The binder covers a surface of an AraC effector-binding domain-containing protein from Lewinellaceae where helices and loops flank a set of strands. Aromatic and aliphatic side chains line this surface, with charged groups among them and around the rim. The starting design, a 79-residue minibinder, lays its third helix along it. All structures and binding effects here are computed, and none of these binders has been made or assayed.

Target sequence: MTEVTLQDLAPINLVGLSQRTTLAAMDTPRLWQAFGPRIKEVAARADTFRYAIREYPAGPSSFRLEPDTEYREWAAVALANADDSLPEGLESVKIPGGIYAYCIHRGLASEFGRTLDYLFRSWLPASGYAVDNTRPHFERMGPDYRLDDPEATEEVFVPVVAATPQQPLT

Starting binder: PNRIVRYFAELFSLYSDDPDALRSLFPMMMAFAENPDPPSPDSFPFDFDDDDDPDDIILRLRSLLQFILIYLAQKEQRR

Co-folded model of the target and the binder:
């Protein structure tokens, strides 16, 4: 059973590669193929995780389910020292501190949809929290993670804020 | 209201534990995203590229599912 908890995170400083993409053009595998070999160029990492980060549009008029809706995704690792110079062509990104809904997916990458379905369609509506798209969504994976490993884990972080009550019309 | 958004979310919920079904859904999901008023599922490309790595297909479907679910979550909050 997937257990969801609330985590109050300190900010995380990261370095990686990003791409501004659209719903129709997304190519997550190509991003990781580009960044993966460059992880060794980062001299002082804060941990051994790899971070998959997504920055969705925050406003209701910009976050649309259409082929040309833009968003940014990152493949990144955490920096031990935010002031370190970056390897050529890599960019910095920060995951802001604050409250995140947190769970661990255990199993195959193809089974991840069940974890997401529970989190977004069962847990979140009953939680008293709302998604906060002003902050990035992310997952992190250990150094031994493999998509086809039934024992693999990945940590799922969803930025949340206390839900705003719906205003009554009468 | 957003019948396409609900349709994608329901399809992913129904097939989220079946890799072959998810692979079949990807071309249809992309066609819906590119044409918000598609005629029927039979009009979509139903095959992935023959040389696509299955792991790459899984990653693309996960990214699409995340986008759809987060979009739906935002819409529910702003109603």
């Amino acid at each position: 059973m997937t257990e969801v908890t609330l985590q109050d995170l300190a900010p995380i400083n990261l370095v990686g590669l990003s791409q501004r993409t659209t719903l129709a053009a997304m190519d997550t595998p190509r991003l990781w193929q580009a960044f993966g070999p460059r992880i060794k160029e980062v001299a002082a990492r804060a941990d051994t995780f790899r971070y998959a980060i997504r920055e969705y549009p925050a406003g209701p008029s910009s976050f649309r389910l259409e082929p040309d809706t833009e968003y940014r995704e990152w493949a990144a690792v955490a920096l031990a020292n935010a002031d370190d110079s970056l390897p050529e062509g890599l960019e910095s990104v920060k995951i802001p501190g604050g409250i995140y809904a947190y769970c661990i997916h255990r199993g195959l990458a193809s089974e991840f949809g069940r974890t997401l379905d529970y989190l977004f369609r069962s847990w979140l509506p009953a939680s008293g929290y709302a998604v906060d798209n002003t902050r990035p969504h992310f997952e992190r994976m250990g150094p031994d993670y493999r998509l086809d490993d039934p024992e693999a884990t990945e940590e799922v972080f969803v930025p949340v804020v206390a839900a705003t009550p719906q205003q009554p019309l009468t | 209201p957003n019948r396409i958004v609900r349709y994608f979310a329901e399809l992913f919920s129904l097939y989220s534990d079946d890799p072959d079904a998810l692979r079949s859904l990807f071309p249809m999901m992309m066609a819906f995203a590119e044409n918000p008023d598609p005629p029927s599922p039979d009009s979509f490309p139903f095959d992935f590229d023959d040389d696509d790595d299955p792991d790459d297909i899984i990653l693309r479907l996960r990214s699409l599912l995340q986008f759809i679910l987060i979009y739906l979550a935002q819409k529910e909050q702003r109603r």

Each trial is compared with the parent sequence, the best design up to that point. Mutations are always in the binder.

## Trial 1: Q74E

Q74E, in helix 3, is predicted to be helpful and enters the parent sequence. Glutamate keeps glutamine's contact with target F63 and its hydrogen bond to target N133. A carboxylate may accept that bond more strongly, though the unchanged partners leave the cause open. Elsewhere, binder M30 gains contact with target R114, while binder R62 leaves target A109.

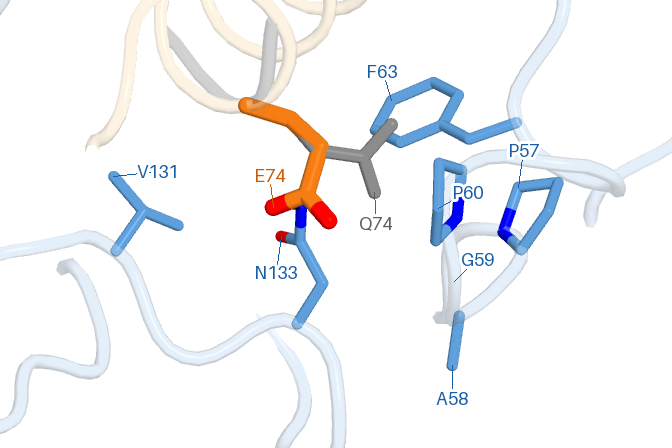
Q74E near target F63 and N133, with the old side chain gray, the new one orange and target residues blue. The close-ups each come from a single predicted structure, whose polar contacts are dashed; the text counts only contacts that most of the models share.

## Trial 2: E10A and R78E

Together, E10A and R78E are predicted to be harmful, so both are dropped. In helix 1, E10 rests against target P67, which the shorter alanine only grazes. Near the end of helix 3, R78 has no lasting contact in the parent sequence, and glutamate just brushes target P60. The thinner packing at P67 may explain the loss, but neither mutation is isolated.

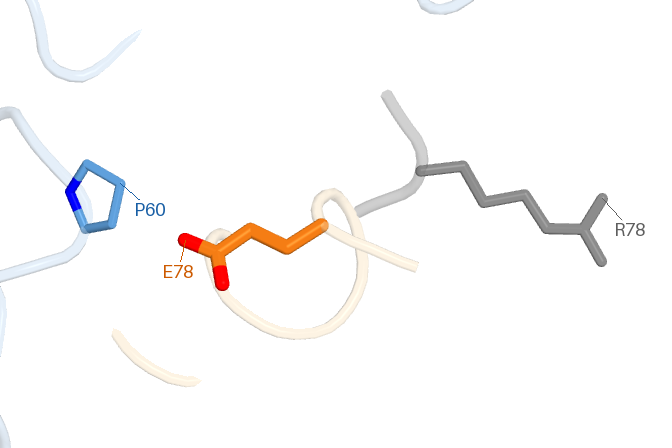
R78E beside target P60, with the old binder superimposed on the new pose.

## Trial 3: R78Q

The prediction for R78Q is helpful, and it is carried forward. Glutamine settles against target P60, a loop residue that arginine fails to engage consistently. A shorter, neutral side chain may lie more easily against the proline ring.

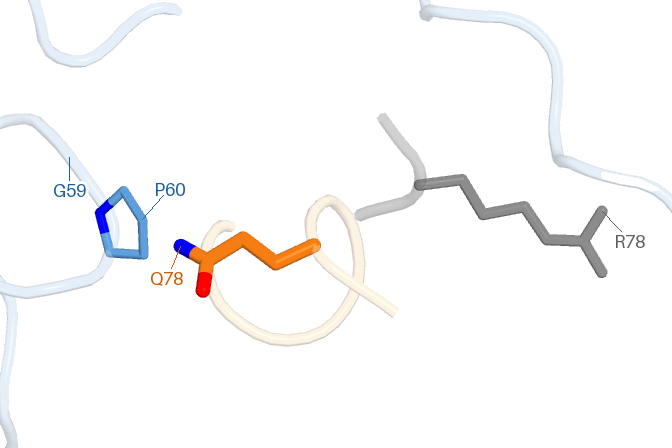
R78Q near target G59 and P60, with the old binder overlaid on the new pose.

## Trial 4: F67I

F67I is predicted to be very harmful and is discarded. The phenylalanine, midway along helix 3, sits among target L23, Y56, F63, L65, T69 and Y71. Isoleucine loses L65 and T69, and binder S13 loses its hydrogen bond to the target L65 backbone. Hydrophobicity alone seems insufficient: this pocket appears to need the reach and flat face of a ring.

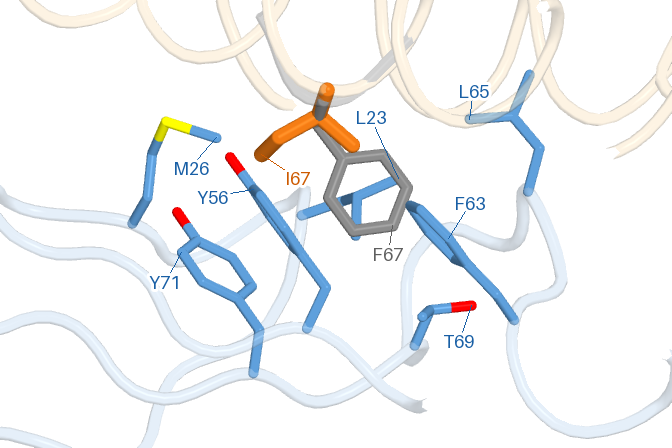
F67I among target L23, Y56, F63, L65, T69 and Y71.

## Trial 5: R6W, L22M and R23E

Combining R6W, L22M and R23E is predicted to be harmful, and the parent sequence stands. In helix 1, W6 lies against target A24 and P67, where arginine only skims A24. In helix 2, E23 replaces a like-charge pairing with target R121 by a salt bridge, but M22 gives up leucine's contact with target L65.

Binder A9, S13 and S16 also lose contacts with target A24, P67 and L65, respectively. This looser fit may outweigh the new salt bridge, though no single mutation can be blamed.

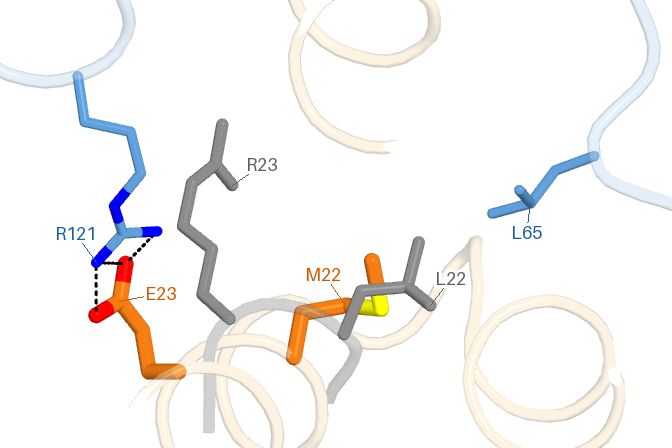
R23E and L22M with target R121 and L65.

## Trial 6: E34V and I58Q

The pair E34V and I58Q is predicted to be very harmful and is not kept. Valine at 34, in helix 2, still touches target S110 but cannot form glutamate's salt bridge to target R114. Glutamine at 58, in helix 3, keeps S110 and loses target A109. Both the missing charge pair and the reduced nonpolar cover on this target helix could contribute.

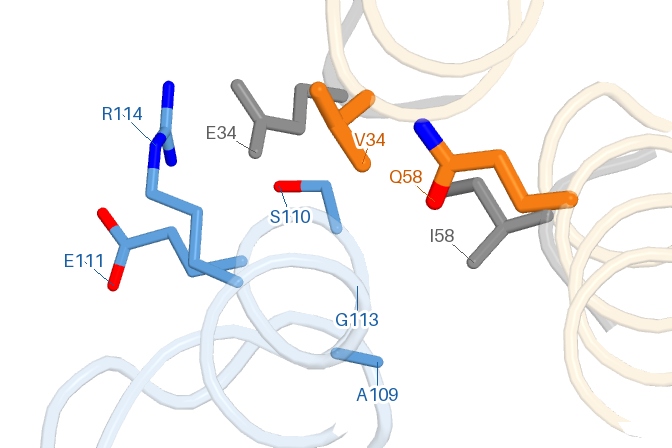
E34V and I58Q beside target A109, S110 and R114.

## Trial 7: S63E

S63E is predicted to be harmless, with no clear gain, so serine stays. Both side chains touch target M26 from helix 3. Glutamate trades serine's hydrogen bond to target T28 for one to target Y71 and reaches target R54, but it also approaches the negative target E73. These effects may roughly cancel.

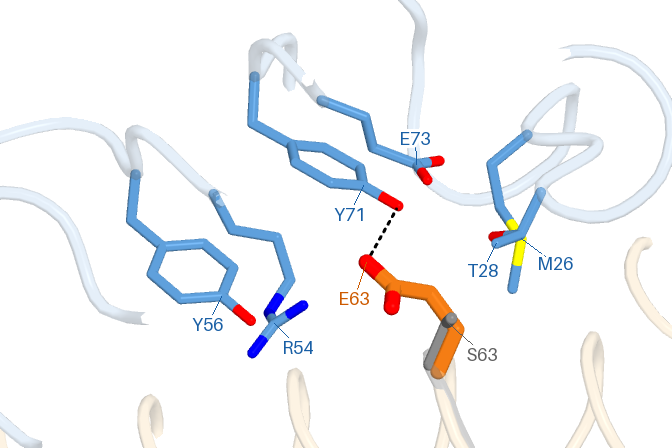
S63E among target M26, T28, R54, Y71 and E73.

## Trial 8: L69F

A harmful effect is predicted for L69F, which is set aside. The helix 3 leucine meets target L116, F120 and R121; phenylalanine keeps these and adds target D117. However, binder L65 loses target G113, binder M30 loses target R114, and the S13 hydrogen bond disappears. The rigid ring may nudge the binder out of its seat.

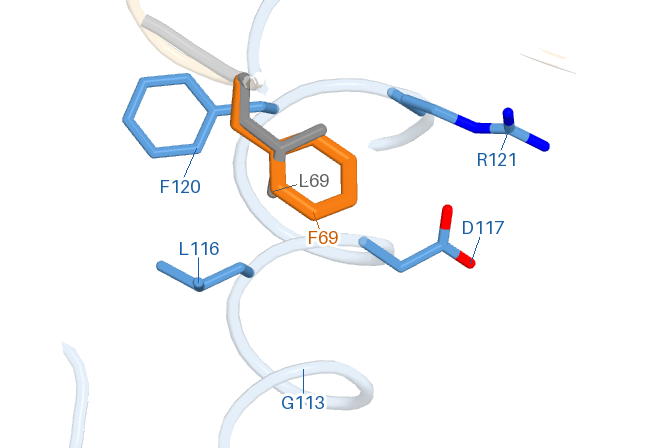
L69F against target L116, D117, F120 and R121.

## Trial 9: R62H, L69Y and Q77M

R62H, L69Y and Q77M, all in helix 3, are jointly predicted to be very harmful, and none is retained. H62 gains a hydrogen bond to the target A109 backbone but forfeits arginine's salt bridge to target E154. M77 stays on target A130, yet lacks glutamine's hydrogen bond to the target V131 backbone.

Y69 keeps leucine's neighbours and hydrogen-bonds to target D117. As with phenylalanine, the binder's S13 bond and M30 contact with target R114 vanish. Crowding by a ring could add to the cost of the lost polar anchors.

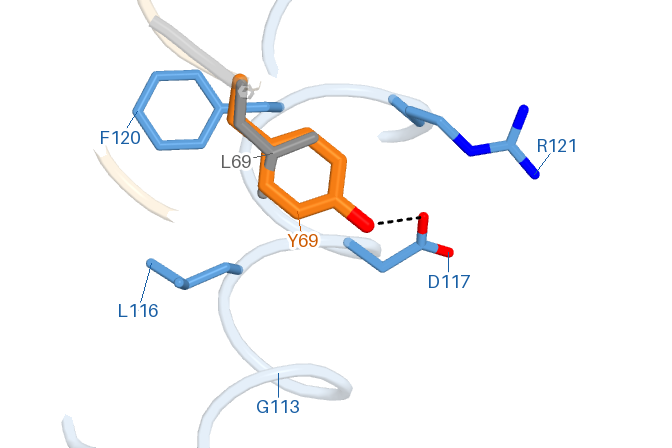
L69Y with target L116, D117, F120 and R121.

## Trial 10: S13G

Although a small mutation, S13G is predicted to be very harmful, and it is rejected. Serine, in helix 1, hydrogen-bonds to the target L65 backbone and touches target P67. Glycine does neither and makes only glancing contact with L65. Its flexibility may also weaken the helix that faces this target loop.

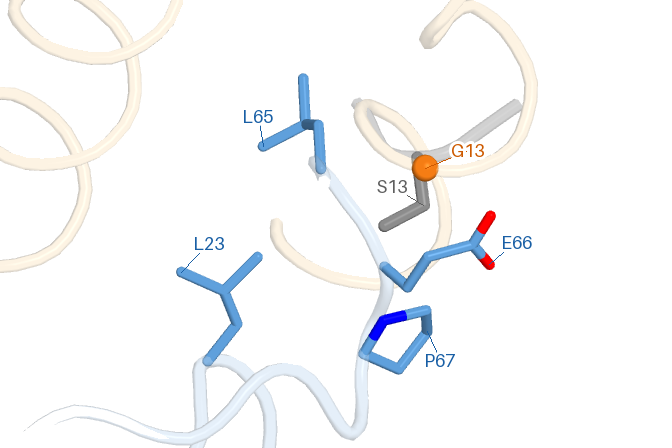
S13G beside target L65, E66 and P67.

## Trial 11: P39G

P39G is predicted to be harmless but brings no benefit, leaving the parent sequence unchanged. Neither residue engages the target from this binder loop, which probably explains the tolerance.

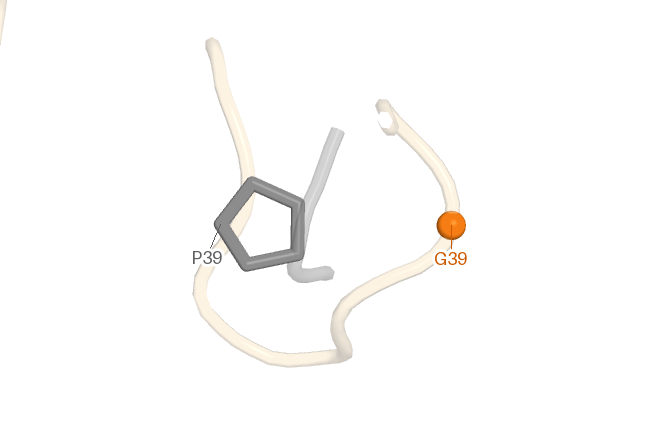
P39G with the old binder superimposed on the new pose and no target residue close enough to draw.

## Trial 12: A9F and L59Y

With A9F and L59Y, the predicted effect is very harmful, so neither goes forward. Y59, in helix 3, has the same partners as leucine, target P29 and L147. In helix 1, F9 keeps alanine's contact with target L23 but exchanges target A24 for E66 and P67. Binder V5 also loses A24, and binder S13 loses both its hydrogen bond and P67. Extra bulk at 9 may pry helix 1 away, although a cost from Y59 remains possible.

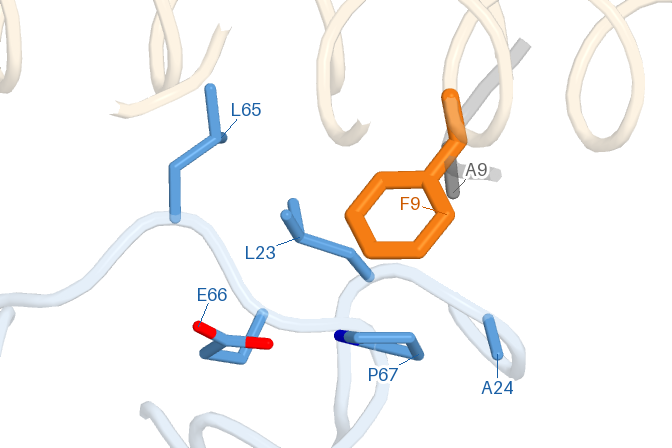
A9F among target L23, A24, E66 and P67.

## Trial 13: Y71I

Y71I is predicted to be very harmful, and tyrosine remains. From helix 3, the tyrosine spans target F63, R64 and L65, whereas isoleucine reaches only F63. Helix 1 also loses contacts with target A24 and P67. The broad ring may steady the target loop that both helices lean on.

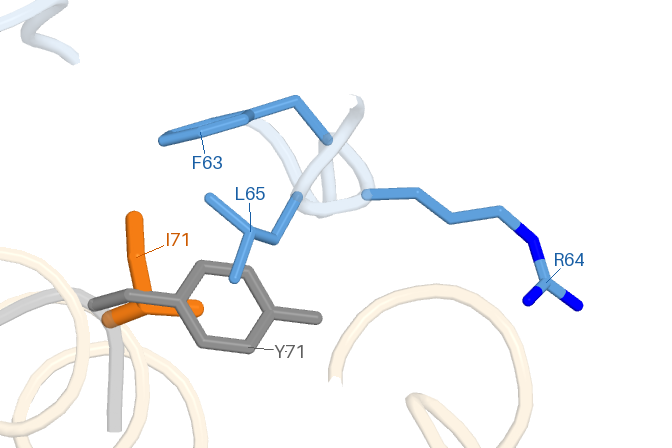
Y71I next to target F63, R64 and L65.

## Trial 14: S13T and R79K

S13T with R79K is predicted to be harmful, and both are left behind. Threonine still meets target P67 but, despite its hydroxyl, misses serine's bond to the target L65 backbone. Binder V5 and A9 lose target A24. Neither side chain at terminal position 79 holds a target contact, so an awkward fit of threonine's extra methyl group is the likelier cause.

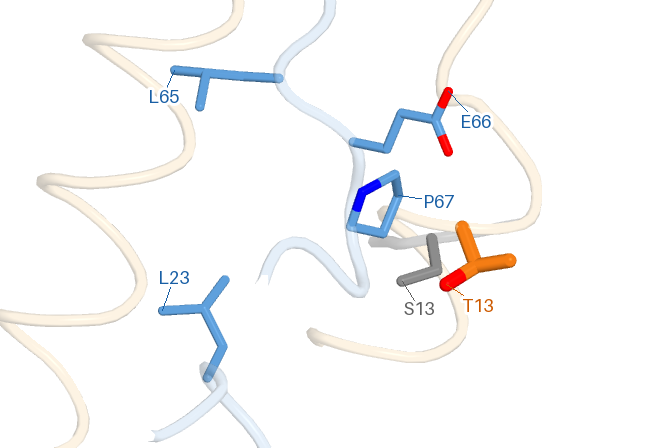
S13T near target L65, E66 and P67.

## Trial 15: S16R, P27D and L69M

The combination of S16R, P27D and L69M is predicted to be helpful, and all three join the parent sequence. In the loop after helix 1, R16 touches target P67 where serine touched target L65. In helix 2, aspartate replaces a proline that has no stable contact and forms a salt bridge with target R121, albeit near the negative target D117. Flexible M69 keeps target F120 and R121 while releasing target L116.

Binder F12 gains target L23 and P67, and binder F26 gains target G113. The S13 bond to the target L65 backbone is lost, so that bond is apparently dispensable in this setting. Credit cannot be divided among the mutations.

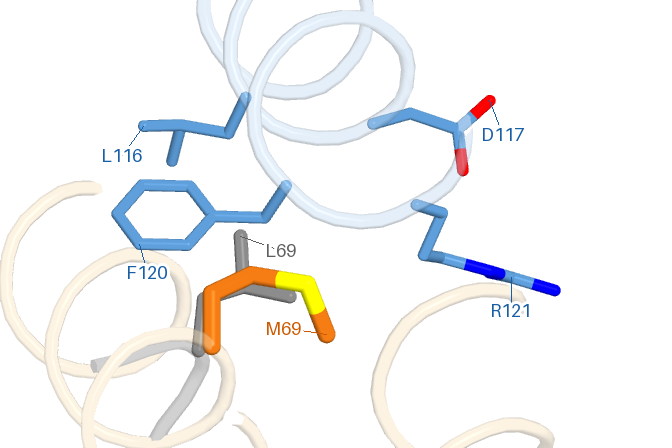
L69M beside target L116, D117, F120 and R121.

## Trial 16: D56Y and Q66W

Made together in helix 3, D56Y and Q66W are predicted to be helpful and are adopted. Tyrosine keeps aspartate's contact with target P29, removes a like-charge pairing with target D27 and hydrogen-bonds to target Q33.

Q66 touches target L116 and hydrogen-bonds to target E139. Tryptophan preserves both interactions and extends to target R54, F112, F120, H137, V156 and V158. The indole appears to fill a largely nonpolar pocket while still offering an NH to the acid within it. Either mutation, or both, could account for the gain.

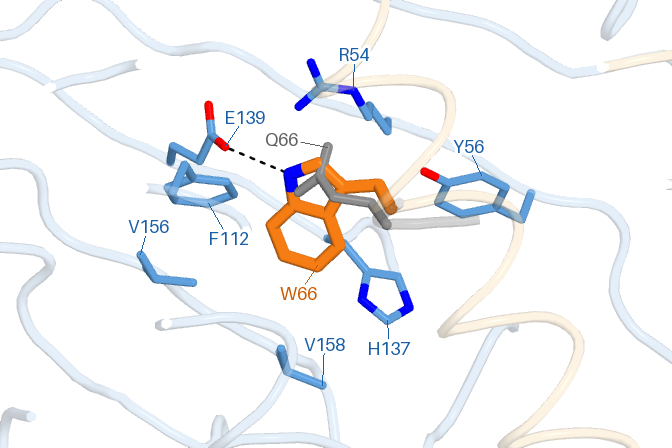
Q66W among target R54, F112, H137, E139, V156 and V158.

## Trial 17: R23H

R23H is predicted to be harmless, with no real advantage, and is not adopted. Like arginine, histidine lies against target R121, but it replaces the like-charge pairing with side-chain and backbone hydrogen bonds. Binder F26 also reaches R121. These contacts look favorable and do not explain the lack of improvement.

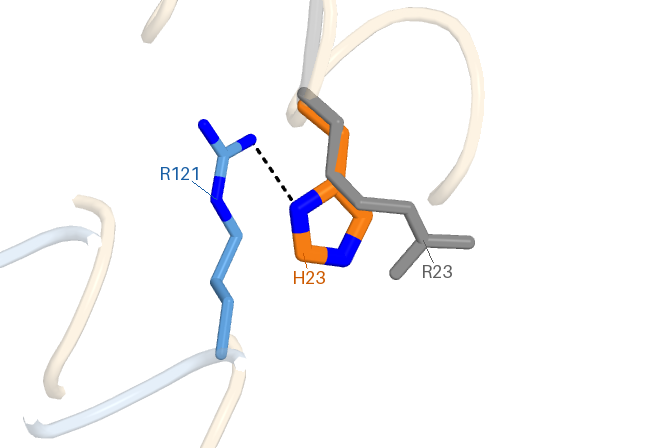
R23H beside target R121.

## The final design

The best design is the one from trial 16, carrying S16R, P27D, D56Y, Q66W, L69M, E74 in place of Q74, and R78Q. It is predicted to be a large improvement on the start, and its interface is modelled with confidence.

Final binder: PNRIVRYFAELFSLYRDDPDALRSLFDMMMAFAENPDPPSPDSFPFDFDDDDDPDYIILRLRSLLWFIMIYLAEKEQQR

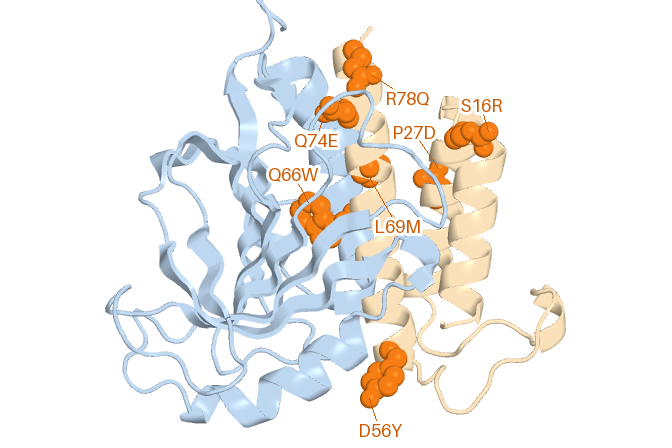
The whole final complex, with the target pale blue, the binder pale orange and side chains that differ from the start as orange spheres.

## What this target wants

The predictions favor an aromatic core on helix 3. Binder F67 fills the pocket around target Y56 and F63, and binder Y71 covers target F63 through L65; isoleucine is a poor substitute for either. Binder W66, introduced alongside Y56, suits the pocket around target F112 and E139. Position 69 fares better in designs with leucine or methionine than with a ring.

On helix 1, the predictions favor serine at 13 over glycine and probably threonine, and they tentatively favor a small residue at 9. Around the rim, they support glutamate at 74 by target N133 and glutamine at 78 by target P60. Evidence from combined mutations also supports binder D27, E34 and R62 opposite target R121, R114 and E154, respectively, with nonpolar I58 against target A109 and Q77 bonded to the target V131 backbone.

Binder positions 23, 39 and 63 tolerate the single substitutions tried. The predictions weigh against shrinking the core rings, giving up existing salt bridges, and adding bulk that wins local contacts while loosening the rest of the interface.